Side-chain swaps in a nanobody against an Ixodes BEN domain protein

The target is a BEN domain-containing protein from Ixodes.

Target sequence: MTHLLKLPSDQRFTKDLMRCIWSIEDLQQRSVTGQASRRLAKLGAVAKQALTPRKVAAVKNALSYYIQHHPNPQAANLQEDHAVRVRQMNNIMTNFLSDLGRPARRRSAE

Starting nanobody, numbered sequentially like the target: QVQLVESGGGLVQAGGSLRLSCAASGSTFNILLMGWYRQAPGKQRELVAAILLGEDIIYADSVKGRFTLSRDNAKNTVYLQMNSLKPEDTAVYYCNVMKRGSYWGQGTQVTVSS

Predicted starting complex, target first:
């Protein structure tokens, strides 16, 4: 049994790659899709500019390749494991951007 | 451990061209990103161009259309062809490889005179 790469490794990979691709200033001022939540829109929040879709697609392709080469050995079905983990990319990115936008506070879970 | 050998910088007039190269050696499997950053005096280091795991290539907006990144997989080498150079491109250019951490070259000066 090879050493298991845990869910935090996908998060760490994605965050590290995002820090390479975008400046911290861009990451603090942008969102993944550019759409405000319905709750925030009702409060008058202005939608942030989206991350560049071509760059987001490049992160997705890189994460997909990373997962393929770092399978979860506890997964019963590797194709399902891959699909579930790739699908989490938007959540990882959204949470990371949210953490960067918070004023002086606890560090993000990584 | 990854070792990086950079070459190709120098002084060139505006409108000219330069080609940078960076060869990686050592433990080169599982490279996540390989490419070029630059730092001008008084500015933060910024991404210029990089090849990501999965082979996508990303460029800074300021260089898109003028710079071309390519890779020779057999030699673990990336090349940055810089055309239509401007004085604003003057900077130290650093080769970067990302694995579990970042490995940096020593930097090569590119100076574009008007």
């Amino acid at each position: 049994m090879t050493h298991l790469l845990k869910l935090p490794s996908d998060q760490r990979f994605t965050k590290d790659l995002m820090r390479c691709i975008w400046s911290i200033e861009d990451l603090q001022q942008r969102s993944v899709t550019g759409q405000a939540s319905r709750r925030l829109a009702k409060l008058g929040a202005v939608a942030k500019q989206a991350l560049t879709p071509r760059k987001v697609a490049a992160v997705k392709n890189a994460l997909s390749y990373y997962i393929q080469h770092h399978p979860n050995p506890q997964a019963a079905n590797l194709q399902e494991d891959h699909a579930v983990r790739v699908r989490q990319m938007n959540n990882i990115m959204t949470n990371f951007l949210s953490d960067l936008g918070r004023p002086a506070r606890r560090r993000s879970a990584e | 451990q990854v070792q990086l050998v950079e070459s190709g910088g120098g002084l060139v007039q505006a409108g000219g061209s330069l080609r940078l190269s960076c060869a990686a050696s050592g433990s080169t499997f599982n490279i996540l990103l390989m490419g070029w950053y630059r730092q001008a005096p008084g500015k933060q280091r910024e991404l210029v161009a990089a090849i990501l795991l999965g082979e996508d290539i990303i460029y800074a907006d300021s260089v898109k259309g003028r710079f071309t990144l390519s890779r020779d997989n057999a030699k673990n080498t990336v090349y940055l062809q810089m055309n239509s150079l401007k004085p604003e491109d003057t900077a130290v250019y650093y080769c970067n490889v990302m694995k579990r951490g970042s490995y940096w070259g020593q930097g090569t000066q590119v100076t574009v005179s008007s």

All structures and binding outcomes here are computational estimates, and none has been measured.

The first variant swaps the nanobody's Asp56 to Gln. This CDR2 aspartate rests against target Ala58 and hydrogen bonds to target Asn61. Predicted affinity decreases sharply, and the design stays as it was. The variant has no reliable modelled placement on the target. Glutamine can also hydrogen bond, but it is longer and uncharged, so the site may depend on aspartate's particular reach or charge.

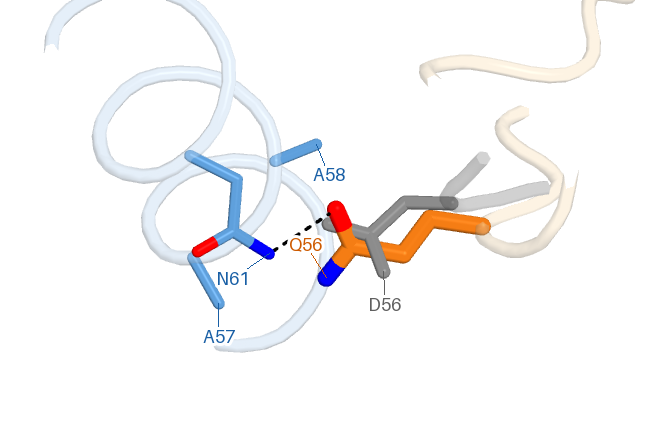
Asp56 to Gln near target Ala57, Ala58 and Asn61, with the old side chain gray, the new one orange and target residues blue. These views use one predicted model apiece and draw its polar contacts as dashes; the text counts only contacts that most of the models share.

In CDR3, Met98 lies against target Asp16 and Cys20. Swapping Met98 to Leu gives stronger predicted binding, and this variant becomes the parent, the design on which further swaps are made. Leucine keeps those contacts and adds target Leu17. Its branched, less flexible side chain probably fits this helix surface more snugly.

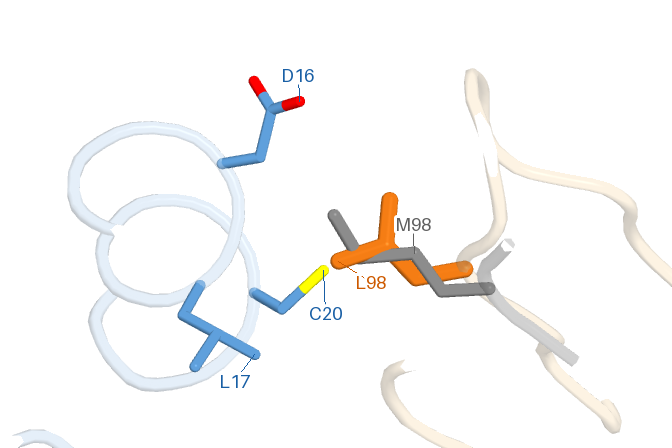
Met98 to Leu, with target Asp16, Leu17 and Cys20.

Leu98 to Phe puts a ring against the same patch of target Asp16, Leu17 and Cys20. The variant is a much poorer predicted binder, so leucine stays. The ring also reaches target Phe13, and the backbone of binder Ile57 gains a hydrogen bond to target Arg54. But binder Leu33, Leu52 and Leu53 lose touch with target Leu17, Ala62 and Phe13, respectively. The extra bulk seems to shift the nanobody at its neighbors' expense.

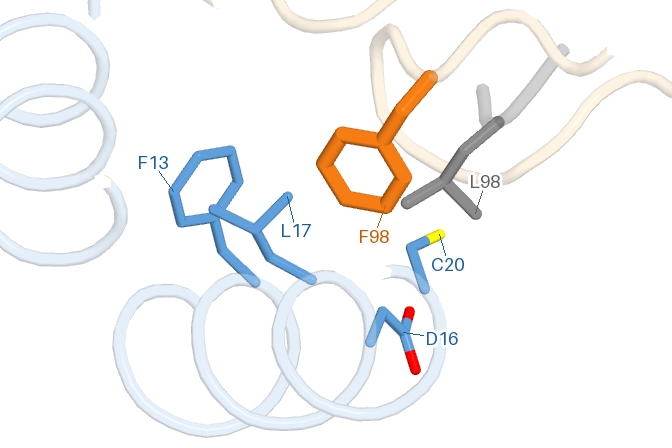
Leu98 to Phe, with target Phe13, Asp16, Leu17 and Cys20.

Binder Ile58, in CDR2, nestles among target Ile21, Lys55 and Ala58. With Ile58 to Val, predicted binding is far weaker and the parent is kept. No dependable bound arrangement emerges. Valine is only one carbon smaller, which suggests that isoleucine's full length is needed to bridge these target residues.

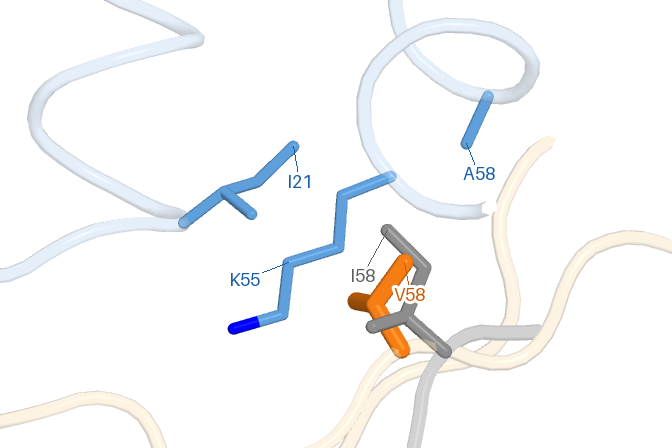
Ile58 to Val, with target Ile21, Lys55 and Ala58.

Next comes Leu53 to Tyr, at a CDR2 position that meets the target's aromatic Phe13, Tyr65 and Tyr66. This variant underperforms in silico and is set aside. Tyrosine touches the same residues, but binder Leu98 loses target Leu17. A larger, more polar side chain may disturb nearby packing even when its own partners are aromatic.

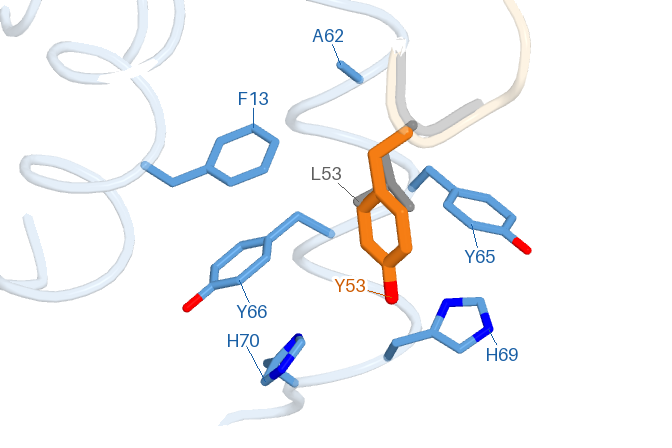
Leu53 to Tyr, with target Phe13, Ala62, Tyr65, Tyr66, His69 and His70.

Target Phe13 is also the partner of Leu32 in CDR1. Swapping Leu32 to Phe decreases predicted affinity greatly, and the change is dropped. The modelled complex is too uncertain to read contacts from. Plausibly there is room for an aliphatic side chain here, but too little for a rigid ring.

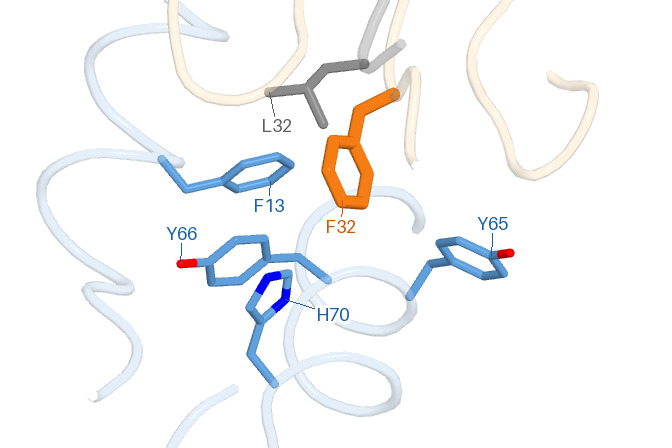
Leu32 to Phe, with target Phe13, Tyr65, Tyr66 and His70.

Ile58 to Lys returns to the binder residue lodged among target Ile21, Lys55 and Ala58. The result is a far poorer predicted binder, with no trustworthy docking, so isoleucine remains. Lysine would bring positive charge into a largely nonpolar contact close to target Arg54 and Lys55. Together with the valine result, this suggests that both shape and hydrophobicity matter here.

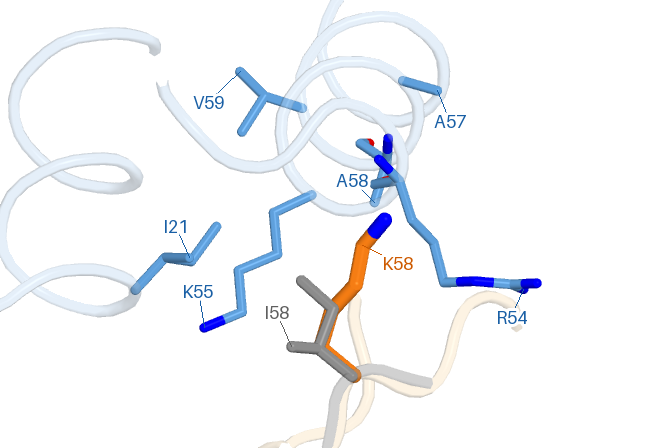
Ile58 to Lys, overlaid on the parent's pose, with target Ile21, Arg54, Lys55, Ala57, Ala58 and Val59.

The swap Glu55 to Gly concerns a CDR2 residue that makes no consistent contact with the target. Predicted affinity increases, and the variant becomes the new parent. Glycine makes no steady contact either, so contacts do not explain the gain. It allows backbone angles that other residues disfavor, which might help the loop position binder Leu53 and Asp56.

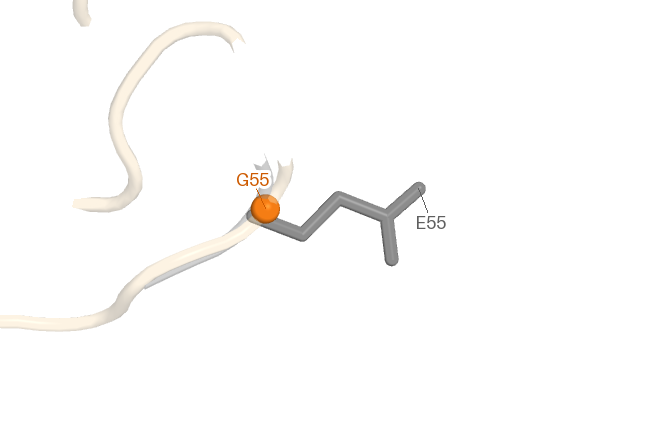
Glu55 to Gly, with no target residue close enough to be drawn.

In this parent, Leu33 of CDR1 leans on target Leu17. The Leu33 to Arg variant underperforms badly in silico and is discarded. Its position on the target cannot be modelled with confidence. A long, charged side chain is probably hard to bury against a hydrophobic surface that offers little to replace the water it sheds.

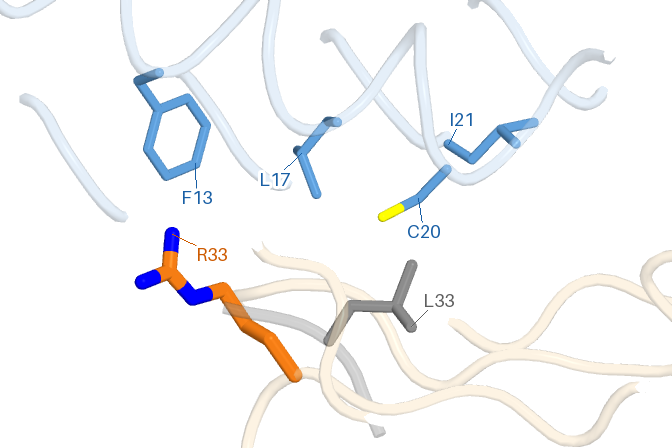
Leu33 to Arg, overlaid on the parent's pose, with target Phe13, Leu17, Cys20 and Ile21.

Leu53 to Ile moves the branch point of the binder side chain facing target Phe13, Tyr65 and Tyr66. Predicted binding is about the same, and the parent keeps leucine. Isoleucine holds on to target Phe13 and Tyr65 while trading Tyr66 for Ala62. This site appears to accept either aliphatic shape more readily than it accepts tyrosine.

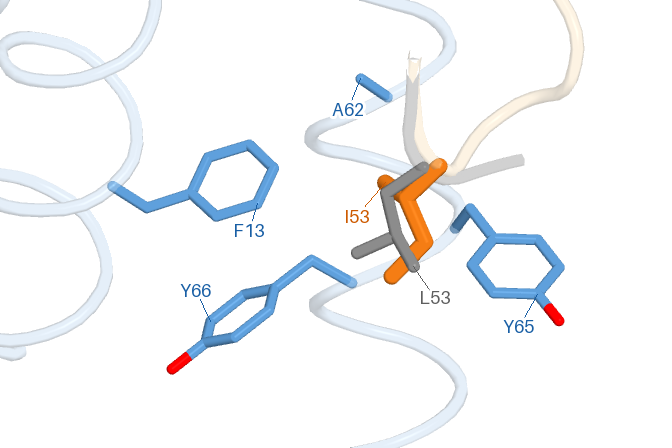
Leu53 to Ile, with target Phe13, Ala62, Tyr65 and Tyr66.

The same exchange in CDR1, Leu32 to Ile, alters another residue that touches target Phe13. This variant outperforms the parent in silico and replaces it. Isoleucine still meets target Phe13, and the backbone of binder Arg100 in CDR3 now hydrogen bonds to target Arg12. Branching nearer the backbone, with no added bulk, may settle the nanobody in a way that allows this bond.

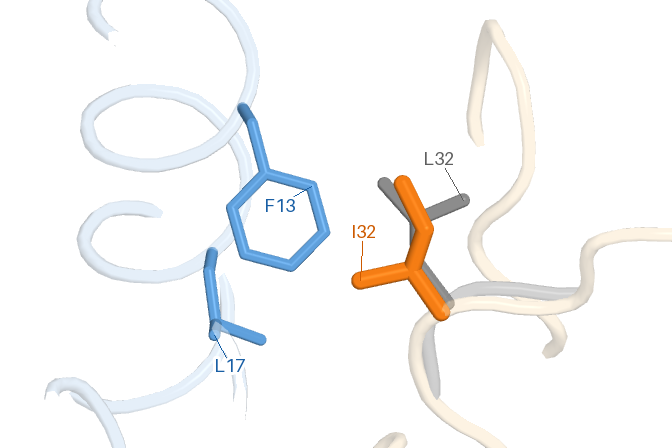
Leu32 to Ile, with target Phe13 and Leu17.

Leu52 in CDR2 spans target Leu17, Ala58 and Ala62. Shortening it, with Leu52 to Val, leaves predicted affinity essentially unchanged, and the swap is not adopted. Valine retains only target Leu17. The contacts with the alanines therefore seem to contribute little, at least while a small hydrophobic residue occupies the position.

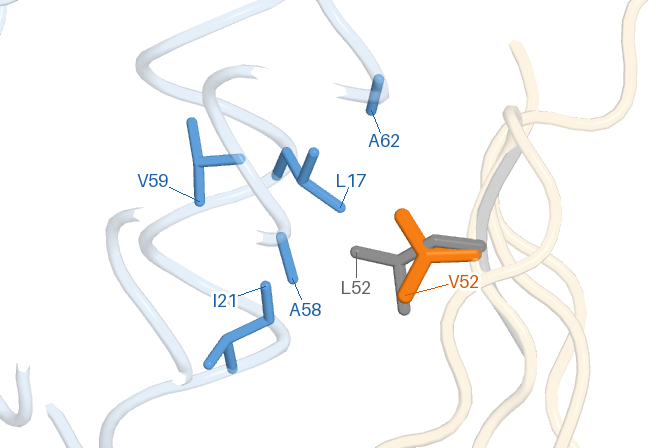
Leu52 to Val, with target Leu17, Ile21, Ala58, Val59 and Ala62.

Asn30 to Gly removes a CDR1 side chain that has no lasting contact with the target. The variant performs on a par with the parent in silico, so asparagine stays. Glycine likewise finds no partner. Unlike at binder position 55, the added backbone freedom brings no evident benefit.

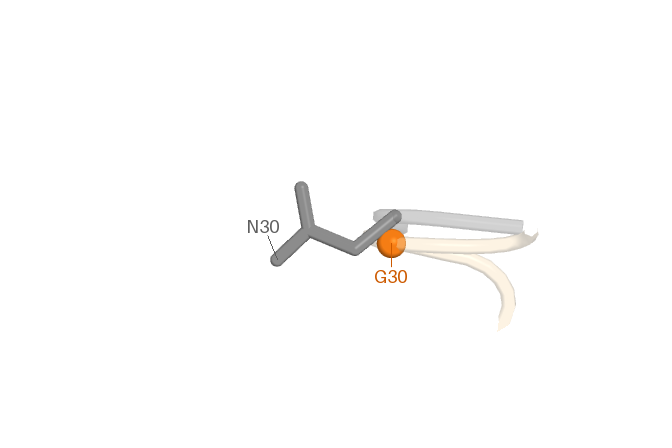
Asn30 to Gly, with no target residue close enough to be drawn.

Ser102 in CDR3 only grazes target Cys20. After Ser102 to Met, predicted binding is neither clearly stronger nor weaker, and the parent stands. Methionine does make fuller contact with target Cys20. That gain may be too peripheral to matter, or may be offset by the cost of ordering a flexible side chain.

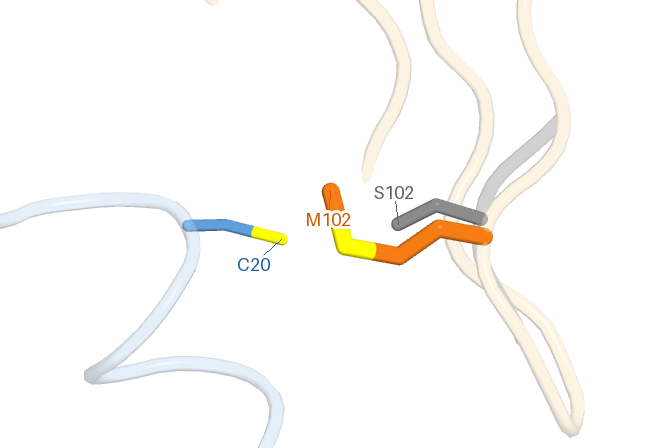
Ser102 to Met, with target Cys20.

Leu52 to Trp places the largest side chain where the binder's leucine meets target Leu17, Ala58 and Ala62. Predicted affinity decreases steeply, and the swap is rejected. No convincing complex is obtained. The space between these target residues tolerates the smaller valine but is probably too tight for an indole ring.

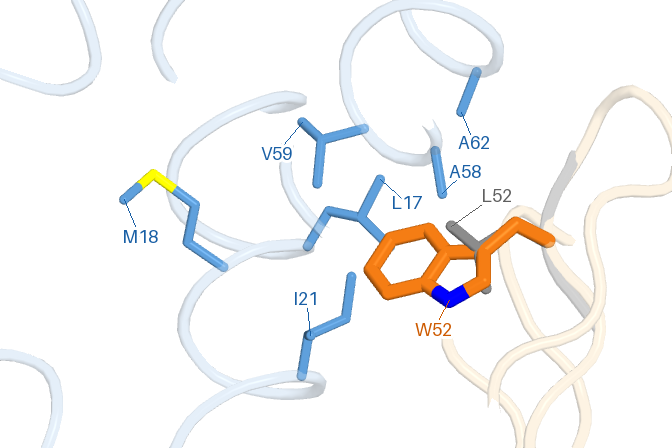
Leu52 to Trp, overlaid on the parent's pose, with target Leu17, Met18, Ile21, Ala58, Val59 and Ala62.

Back in CDR3, Leu98 to Ile reshapes the residue covering target Asp16, Leu17 and Cys20. Predicted binding is much weaker, so leucine is retained. Isoleucine touches only target Cys20, and the hydrogen bond from the binder's Arg100 backbone to target Arg12 disappears. Leucine branches farther from the backbone, which apparently gives it the reach this site needs without phenylalanine's bulk.

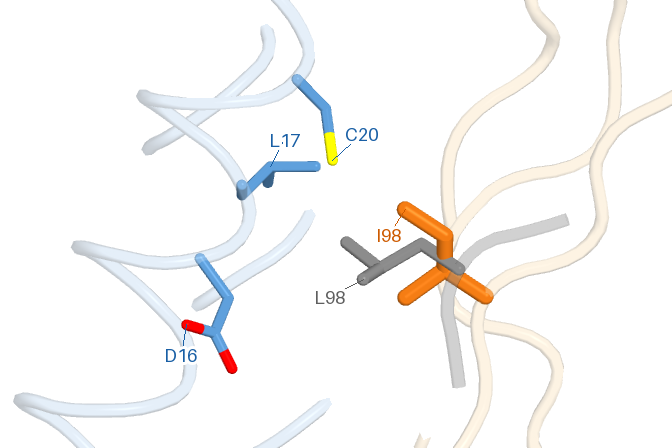
Leu98 to Ile, with target Asp16, Leu17 and Cys20.

Leu52 to Arg introduces a charge at the binder position touching target Leu17, Ala58 and Ala62. This variant falls far behind the parent in silico and is not kept. Its binding geometry is left unresolved. Arginine is both long and charged, and either property could be unwelcome in a confined, nonpolar space.

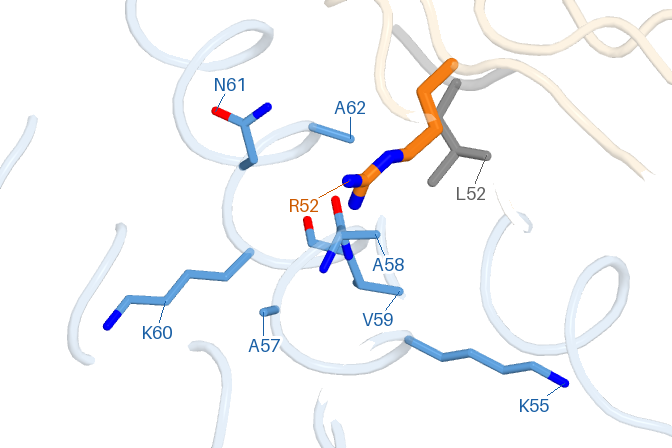
Leu52 to Arg, overlaid on the parent's pose, with target Lys55, Ala57, Ala58, Val59, Lys60, Asn61 and Ala62.

Asp56 to Leu replaces the binder residue that sits against target Ala58 and Asn61 and hydrogen bonds to the latter. It yields a much poorer predicted binder, and aspartate stays. Leucine keeps target Ala58 but loses Asn61. Binder Leu33 shifts from target Leu17 to Cys20, and binder Leu98 also loses Leu17. Since glutamine fares poorly too, a short, charged hydrogen-bonding group probably helps hold the whole interface in register.

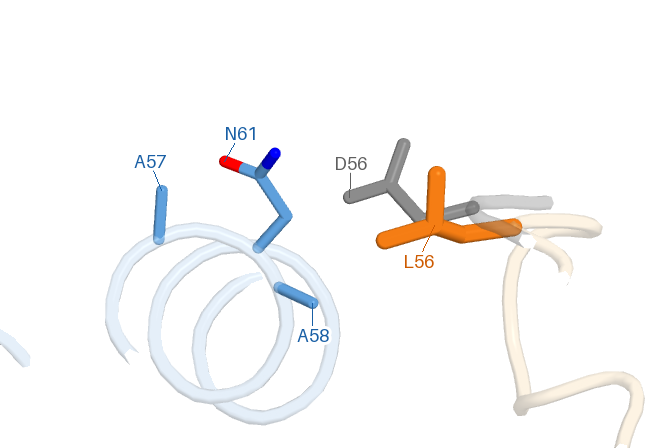
Asp56 to Leu, with target Ala57, Ala58 and Asn61.

The best design overall carries Met98 to Leu, Glu55 to Gly and Leu32 to Ile. It is a far better predicted binder than the starting nanobody, and its interface is modelled with confidence.

Final sequence: QVQLVESGGGLVQAGGSLRLSCAASGSTFNIILMGWYRQAPGKQRELVAAILLGGDIIYADSVKGRFTLSRDNAKNTVYLQMNSLKPEDTAVYYCNVLKRGSYWGQGTQVTVSS

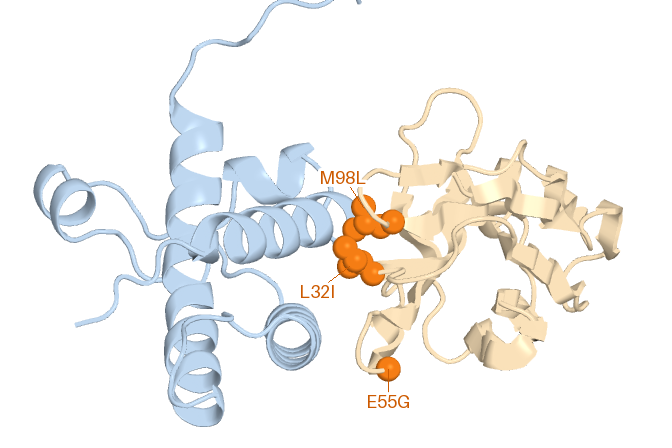
The final complex, with the target pale blue, the nanobody pale orange and side chains that differ from the start shown as orange spheres.

Against this target, the predictions favor medium-sized aliphatic side chains fitted closely to its helices. On the binder, that means isoleucine at 32 against target Phe13, leucine at 33 against Leu17, and leucine at 98 across Asp16, Leu17 and Cys20. Binder position 58 calls for isoleucine among target Ile21, Lys55 and Ala58. There is more latitude at binder position 52, where leucine or valine meets target Leu17, and at 53, where leucine or isoleucine faces the target's aromatic patch.

Around this core, the predictions favor keeping binder Asp56 for its hydrogen bond to target Asn61, and glycine at binder position 55. The best model also has the binder's Arg100 backbone bonded to target Arg12. In the framework, Tyr37 bonds to the backbone of target Cys20 and Leu47 touches target Ile21, though neither binder residue is varied here.

The predictions disfavor the aromatic rings tried at binder positions 32, 52, 53 and 98, and the positive charges tried at 33, 52 and 58. Even conservative swaps need care: valine at 58 and isoleucine at 98 each weaken predicted binding greatly, so a hydrophobic side chain must also have the shape its site accepts.